Student: This site on a Campylobacter rhodanese-like domain-containing protein mixes oily side chains with charges of both signs. How does a minibinder cover the oily parts without stranding the charges?

The target is MPKINFNEIKSIEITKQNAENFEQLIDIRTPYEWNETGVIKGAKLVYFYDNDRVFNPKFLEEILAVVDVNKPVALICRRGVRSLMGAEILASSGLFKEIINLSGGMSKLLFEGYETQEIEKP

The starting binder is DDEFEKFFKGSGKKSDSKKERLQLKIIFEAIKRLFRKFPGSEEILRKIEDIMEKNKNKPGAFRKAATKAIFIMEELFEKEEEDDD

Predicted complex (target, then binder):
Amino acid sequence: MPKINFNEIKSIEITKQNAENFEQLIDIRTPYEWNETGVIKGAKLVYFYDNDRVFNPKFLEEILAVVDVNKPVALICRRGVRSLMGAEILASSGLFKEIINLSGGMSKLLFEGYETQEIEKP
Amino acid sequence: DDEFEKFFKGSGKKSDSKKERLQLKIIFEAIKRLFRKFPGSEEILRKIEDIMEKNKNKPGAFRKAATKAIFIMEELFEKEEEDDD
């Protein structure tokens, strides 16, 4: 069992001006929420829990499949709660160099009028 | 690192069981850290720790317990926002 190294989690407030500045951005909301609002351009989609609030058993695995752990990884959800929980899971794995929690979430970003990108329909 | 990633890429029922246990252990540690951020949550944390420890070798039961803990945590965050001073 590898030792768990807890990296410091940075909190950065999401804004309309910085939303597209995160090279490795993961939107961890539910699939319903992705379809309801659209997503930030370039975001990867890995749900934290699904529409039935069942935790994604492949959450960490799926993030590892779409990011370079040596570069900053930013998480966003609706209000900042799920992304903080997700960030703690990433930190507890000890695999990530830098983890960013985007506070304010999509709720703040949509209020500011950010134009989201539609996702591919199922 | 790569050892952790290689472990998750392994497949097979035994390999899947080991991968799942490691992932659940990581989730368990994360949940404990999160609950410690809520003053007055000591009793809830103790109950969650007990349930998850008792089920750490039963991946299905452990996952259900972890899901419940995550849901409780989200409700605590939402309650604090509603009780804004």

Tutor: It begins by laying helices 2 and 4 across the target's Phe55, Met85 and Ile89, with Arg33 pairing with target Glu88. All structures and outcomes here are model predictions, untested by experiment.

Student: Suppose someone swaps in Lys25→Ala + Lys37→Glu on the binder. Is that an upgrade?

Tutor: No, a predicted downgrade, with no reliable pose. In helix 2, Lys25 has no stable contact, while Lys37 grazes target Glu88. Two neighboring acids might repel, but neither swap is isolated.

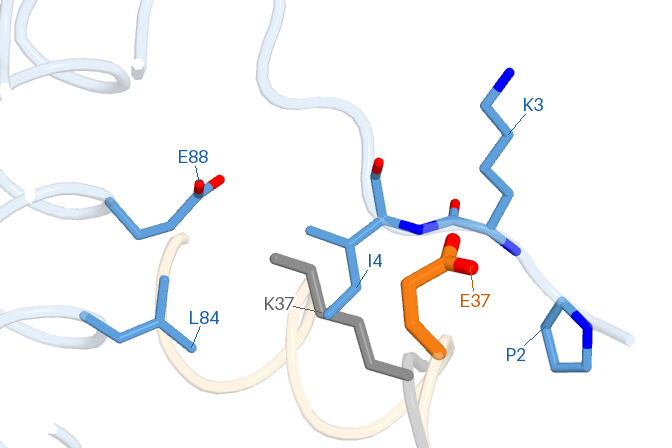
Lys37→Glu near target Leu84, Glu88 and Pro2 to Ile4, with the old side chain gray, the new orange and target residues blue. In every panel, a dashed line is a polar contact in that particular model; the discussion ignores those that don't recur across predictions.

Student: Evaluate Phe77→Tyr: better, worse or equivalent?

Tutor: Equivalent, by prediction. Either ring on helix 4 rests against target Val81 and Leu84, so the hydroxyl seems to add little. We keep the starting sequence.

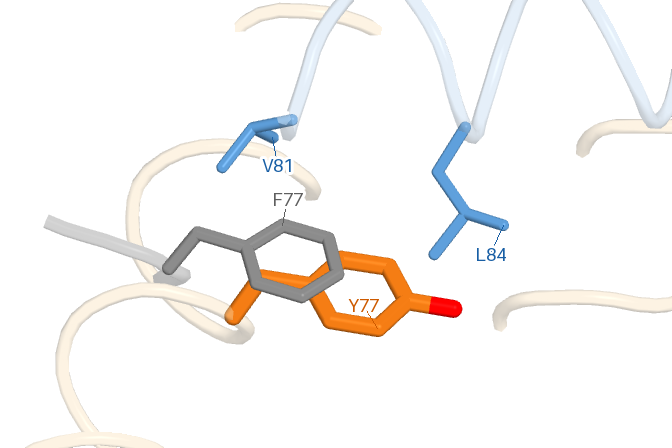
Phe77→Tyr beside target Val81 and Leu84.

Student: Suppose Phe8→Tyr + Glu81→Leu are introduced. What happens to binding?

Tutor: It is predicted to improve, making this the working design. Neither ring at position 8, in helix 1, holds a contact. On helix 4, Glu81 brushes target Arg79, whereas leucine brushes target Val81. That oily pairing may help, though such faint contacts explain little.

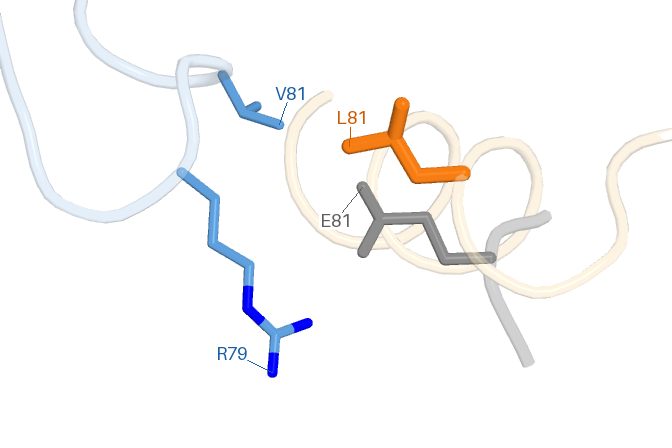
Glu81→Leu near target Arg79 and Val81.

Student: Is Glu29→Leu + Glu78→Asn + Glu82→Gln affinity-maturing?

Tutor: No, predicted affinity stays flat. Leu29 sits against target Ser92 more fully than glutamate does, but neutral Asn78 gives up a salt bridge to target Arg79. Binder position 82 stays unengaged. Gain and loss may cancel, and we keep none of these.

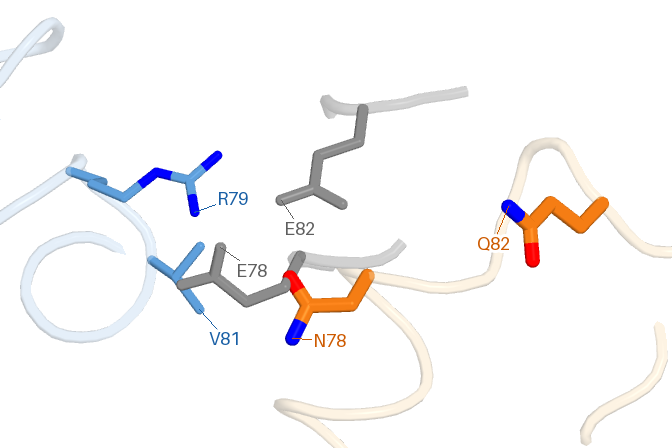
Glu78→Asn + Glu82→Gln near target Arg79 and Val81.

Student: Does Phe71→Pro + Met73→Leu push affinity up or down?

Tutor: Neither, the predictions suggest, so the working design stands. Proline loses Phe71's contacts with target Tyr49 and Arg53, and can strain a helix. Leucine meets target Met85 as methionine does. One swap could be masking the other.

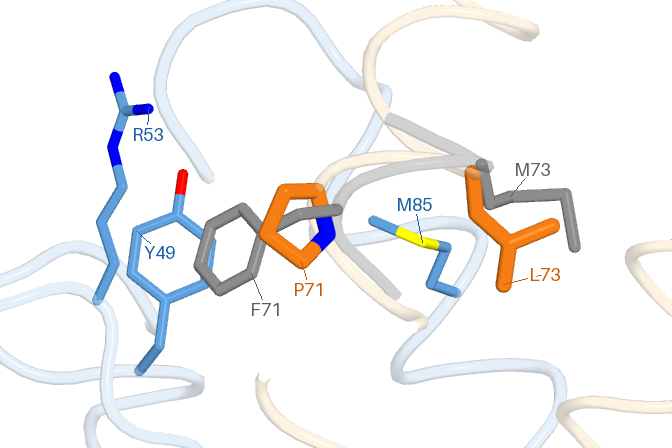
Phe71→Pro + Met73→Leu with target Tyr49, Arg53 and Met85.

Student: What's the binding outcome of Glu82→Asp?

Tutor: No meaningful predicted shift, so we leave it. The shorter acid, at the end of helix 4, forms a salt bridge to target Arg79 that glutamate lacks. Exposed ion pairs often earn little because water competes for both partners.

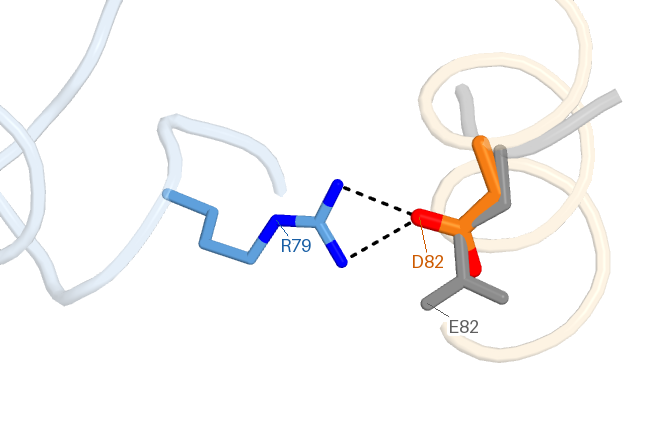
Glu82→Asp beside target Arg79.

Student: Would Thr67→Ile be an upgrade?

Tutor: No, a large predicted downgrade, leaving no dependable pose. Thr67, on helix 4, lightly touches the target loop at Arg53 and Phe55. A bulkier, wholly nonpolar branch may crowd that loop without satisfying its backbone.

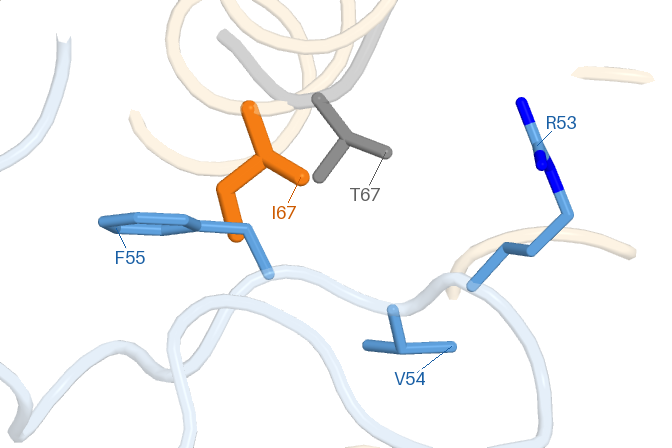
Thr67→Ile overlaid on the earlier pose, with target Arg53, Val54 and Phe55.

Student: How do you rate Gly10→Thr + Gly60→Glu + Thr67→Asn?

Tutor: A better binder in the model, and our new working design. Binder positions 10 and 60 make no lasting contact before or after. Asn67 turns threonine's light touch into hydrogen bonds with the backbone of target Arg53 and Phe55. An amide can both donate and accept, which plausibly suits this loop, though the glycine swaps may contribute.

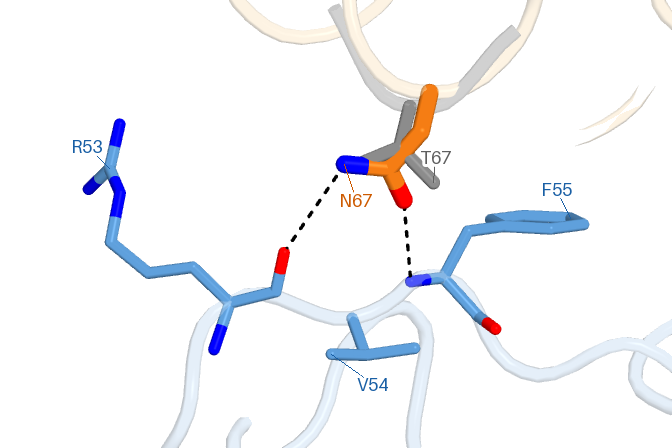
Thr67→Asn against target Arg53, Val54 and Phe55.

Student: Suppose Met73→Leu comes in alone. What happens?

Tutor: Predicted binding improves greatly, and we carry it forward. The contacts don't explain it: both residues on helix 4 lie against target Met85, and helix 1 actually loses contacts with target Leu60, Glu61 and Leu95. Leucine is less flexible and may fit at lower cost. Earlier, Pro71 or the different background may have hidden that benefit.

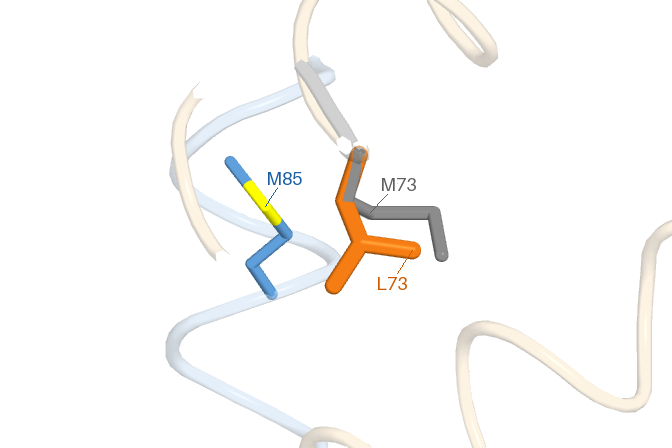
Met73→Leu beside target Met85.

Student: Does Glu5→Ala mature affinity?

Tutor: No, computed affinity stays flat, and the working design holds. Alanine meets target Leu95 where glutamate has no firm contact, and binder Tyr8 regains target Glu61. These helix 1 contacts seem to count for little.

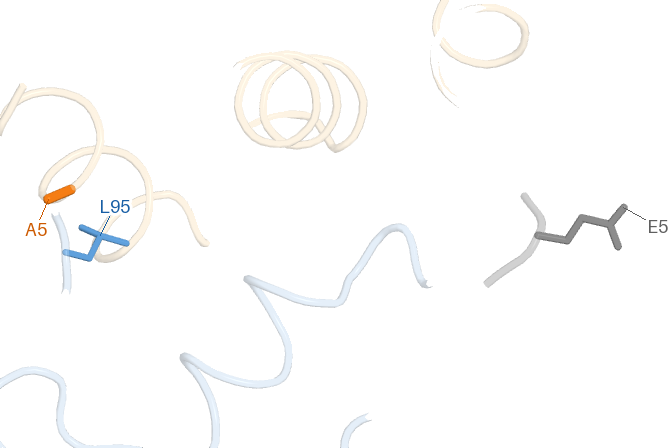
Glu5→Ala near target Leu95, with the old binder overlaid on the new pose.

Student: I'd welcome your opinion on Glu5→Ala + Arg63→Met + Glu82→Asp: up or down?

Tutor: Up, by prediction, and all three join the working design. On helix 4, Arg63 only skims target Pro57, whereas methionine settles against target Phe55, a good partner for a flexible, oily chain. Asp82 again bridges to target Arg79, and Ala5 has no persistent contact. Those two change little separately, which points toward Met63 without isolating it.

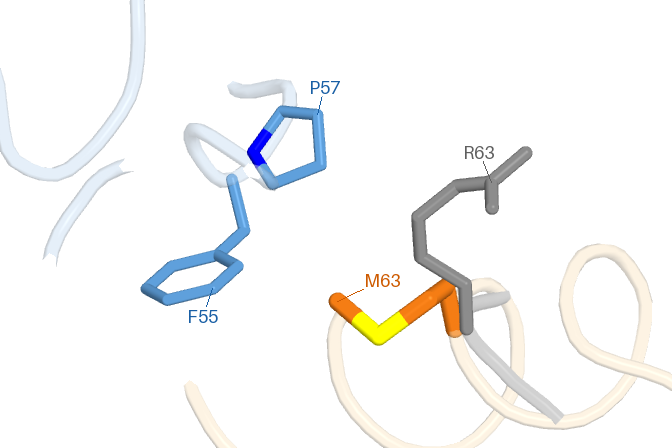
Arg63→Met with target Phe55 and Pro57.

Student: What's the outcome of Ile27→Ala + Met52→Tyr?

Tutor: A large predicted reduction, so we discard both. On helix 2, alanine keeps isoleucine's contact with target Phe55 and adds target Ile89, but binder Asn67 loses its hydrogen bond to the target's Arg53 backbone. Position 52, in helix 3, stays off the interface. Alanine may underfill the space, or tyrosine may disturb the binder's fold.

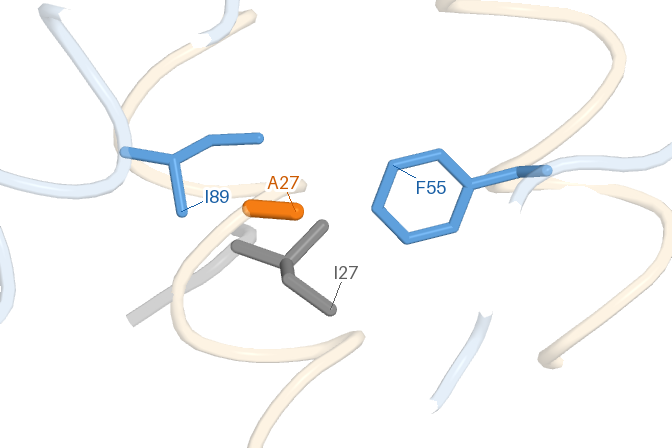
Ile27→Ala with target Phe55 and Ile89.

Student: Suppose we swap in Lys9→Arg + Glu20→Ile + Lys37→Arg. An upgrade?

Tutor: No, more of a wash in the model, and we don't adopt it. Positions 9 and 20 stay unengaged. Arg37 preserves lysine's salt bridge to target Glu88 and adds contact with target Leu84, apparently to little benefit.

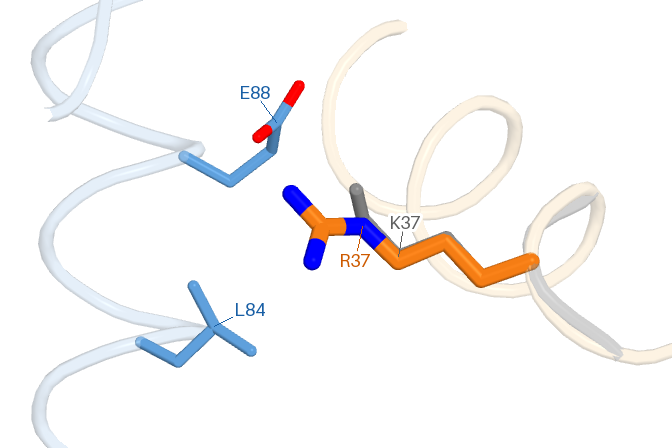
Lys37→Arg beside target Leu84 and Glu88.

Student: Evaluate Ile31→Leu + Pro59→Ile + Phe77→Leu.

Tutor: A worse binder, as predicted, so the working design stays. Positions 31 and 59 hold no target contact either way. Leu77 still meets target Val81 and Leu84, perhaps covering them less well than a ring. The contacts don't settle it, and the other swaps could affect the fold.

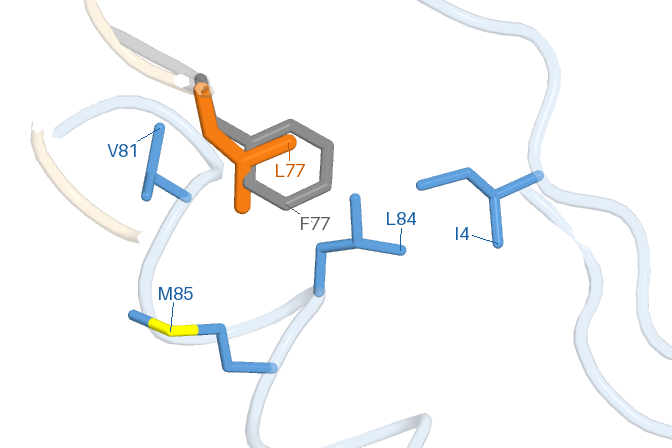
Phe77→Leu among target Ile4, Val81, Leu84 and Met85.

Student: What happens if Lys9→Arg + Leu22→Met + Lys37→Arg are introduced?

Tutor: Little change is expected, and we pass over them. Positions 9 and 22 don't engage the target. Arg37 again keeps the bridge to target Glu88 while reaching target Leu84, suggesting either positive side chain serves.

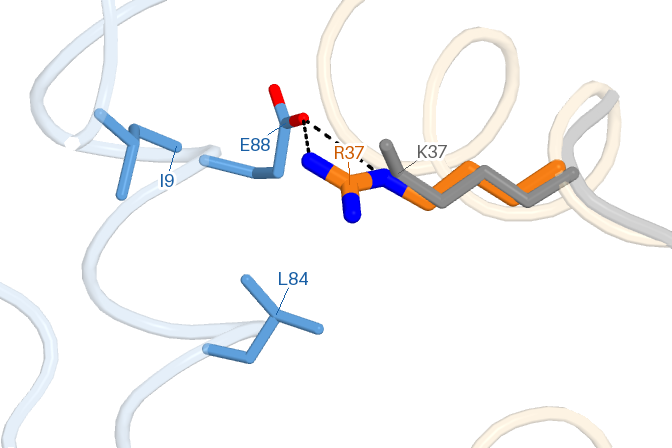
Lys37→Arg with target Ile9, Leu84 and Glu88.

Student: Would Leu34→Lys + Phe77→Tyr count as affinity-maturing?

Tutor: No, it sharply erodes predicted affinity. Leu34, on helix 2, lies against target Met85 and Glu88; lysine bridges to Glu88 but abandons Met85. The pose shifts, Tyr77 keeps target Val81 but loses Leu84, and binder Arg33 loses its hydrogen bond to target Ser92. Since Tyr77 alone is neutral in the starting design, the likelier cause is a charge replacing an oily contact.

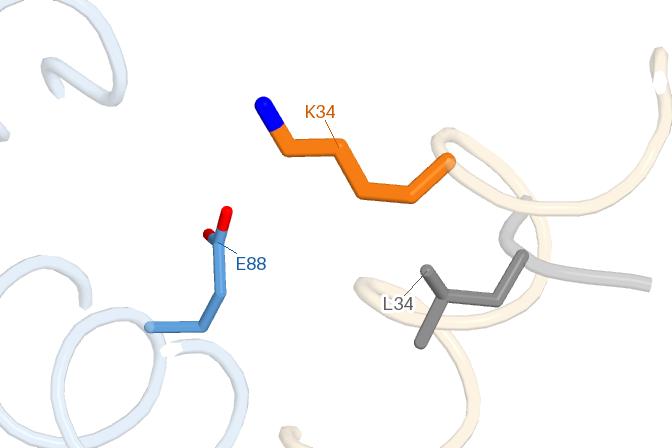
Leu34→Lys near target Glu88, with the old binder overlaid on the new pose.

Student: Which design comes out best?

Tutor: The working design, predicted to bind far better than the start, with a confidently modelled interface. It carries Glu5→Ala + Phe8→Tyr + Gly10→Thr + Gly60→Glu + Arg63→Met + Thr67→Asn + Met73→Leu + Glu81→Leu + Glu82→Asp.

Its sequence is DDEFAKFYKTSGKKSDSKKERLQLKIIFEAIKRLFRKFPGSEEILRKIEDIMEKNKNKPEAFMKAANKAIFILEELFEKELDDDD

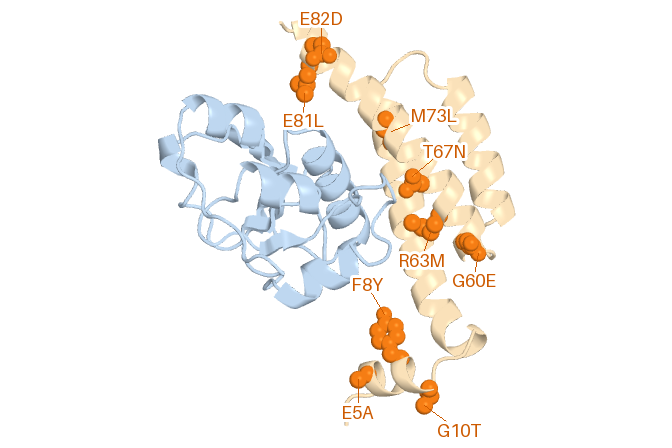
The final complex, with the target pale blue, the binder pale orange and side chains differing from the start as orange spheres.

Student: So what does this target want?

Tutor: The predictions favor an oily center: binder Ile26, Ile27, Ala30, Leu34, Met63 and Ile70 over target Phe55, Met85 and Ile89, and an aromatic ring at 77 over target Val81 and Leu84. Leucine at 73 is the clearest single gain.

Around that center they favor matched polar groups: Asn67 for the target's loop backbone, Arg33 and a positive residue at 37 for target Glu88, and Glu74 for target Tyr49 and Arg53. Acids at 78 and 82 pair with target Arg79, though extra edge contacts alone bring little.

They disfavor isoleucine at 67 and, less certainly because other swaps come along, lysine at 34, glutamate at 37, and smaller side chains at 27 or 77.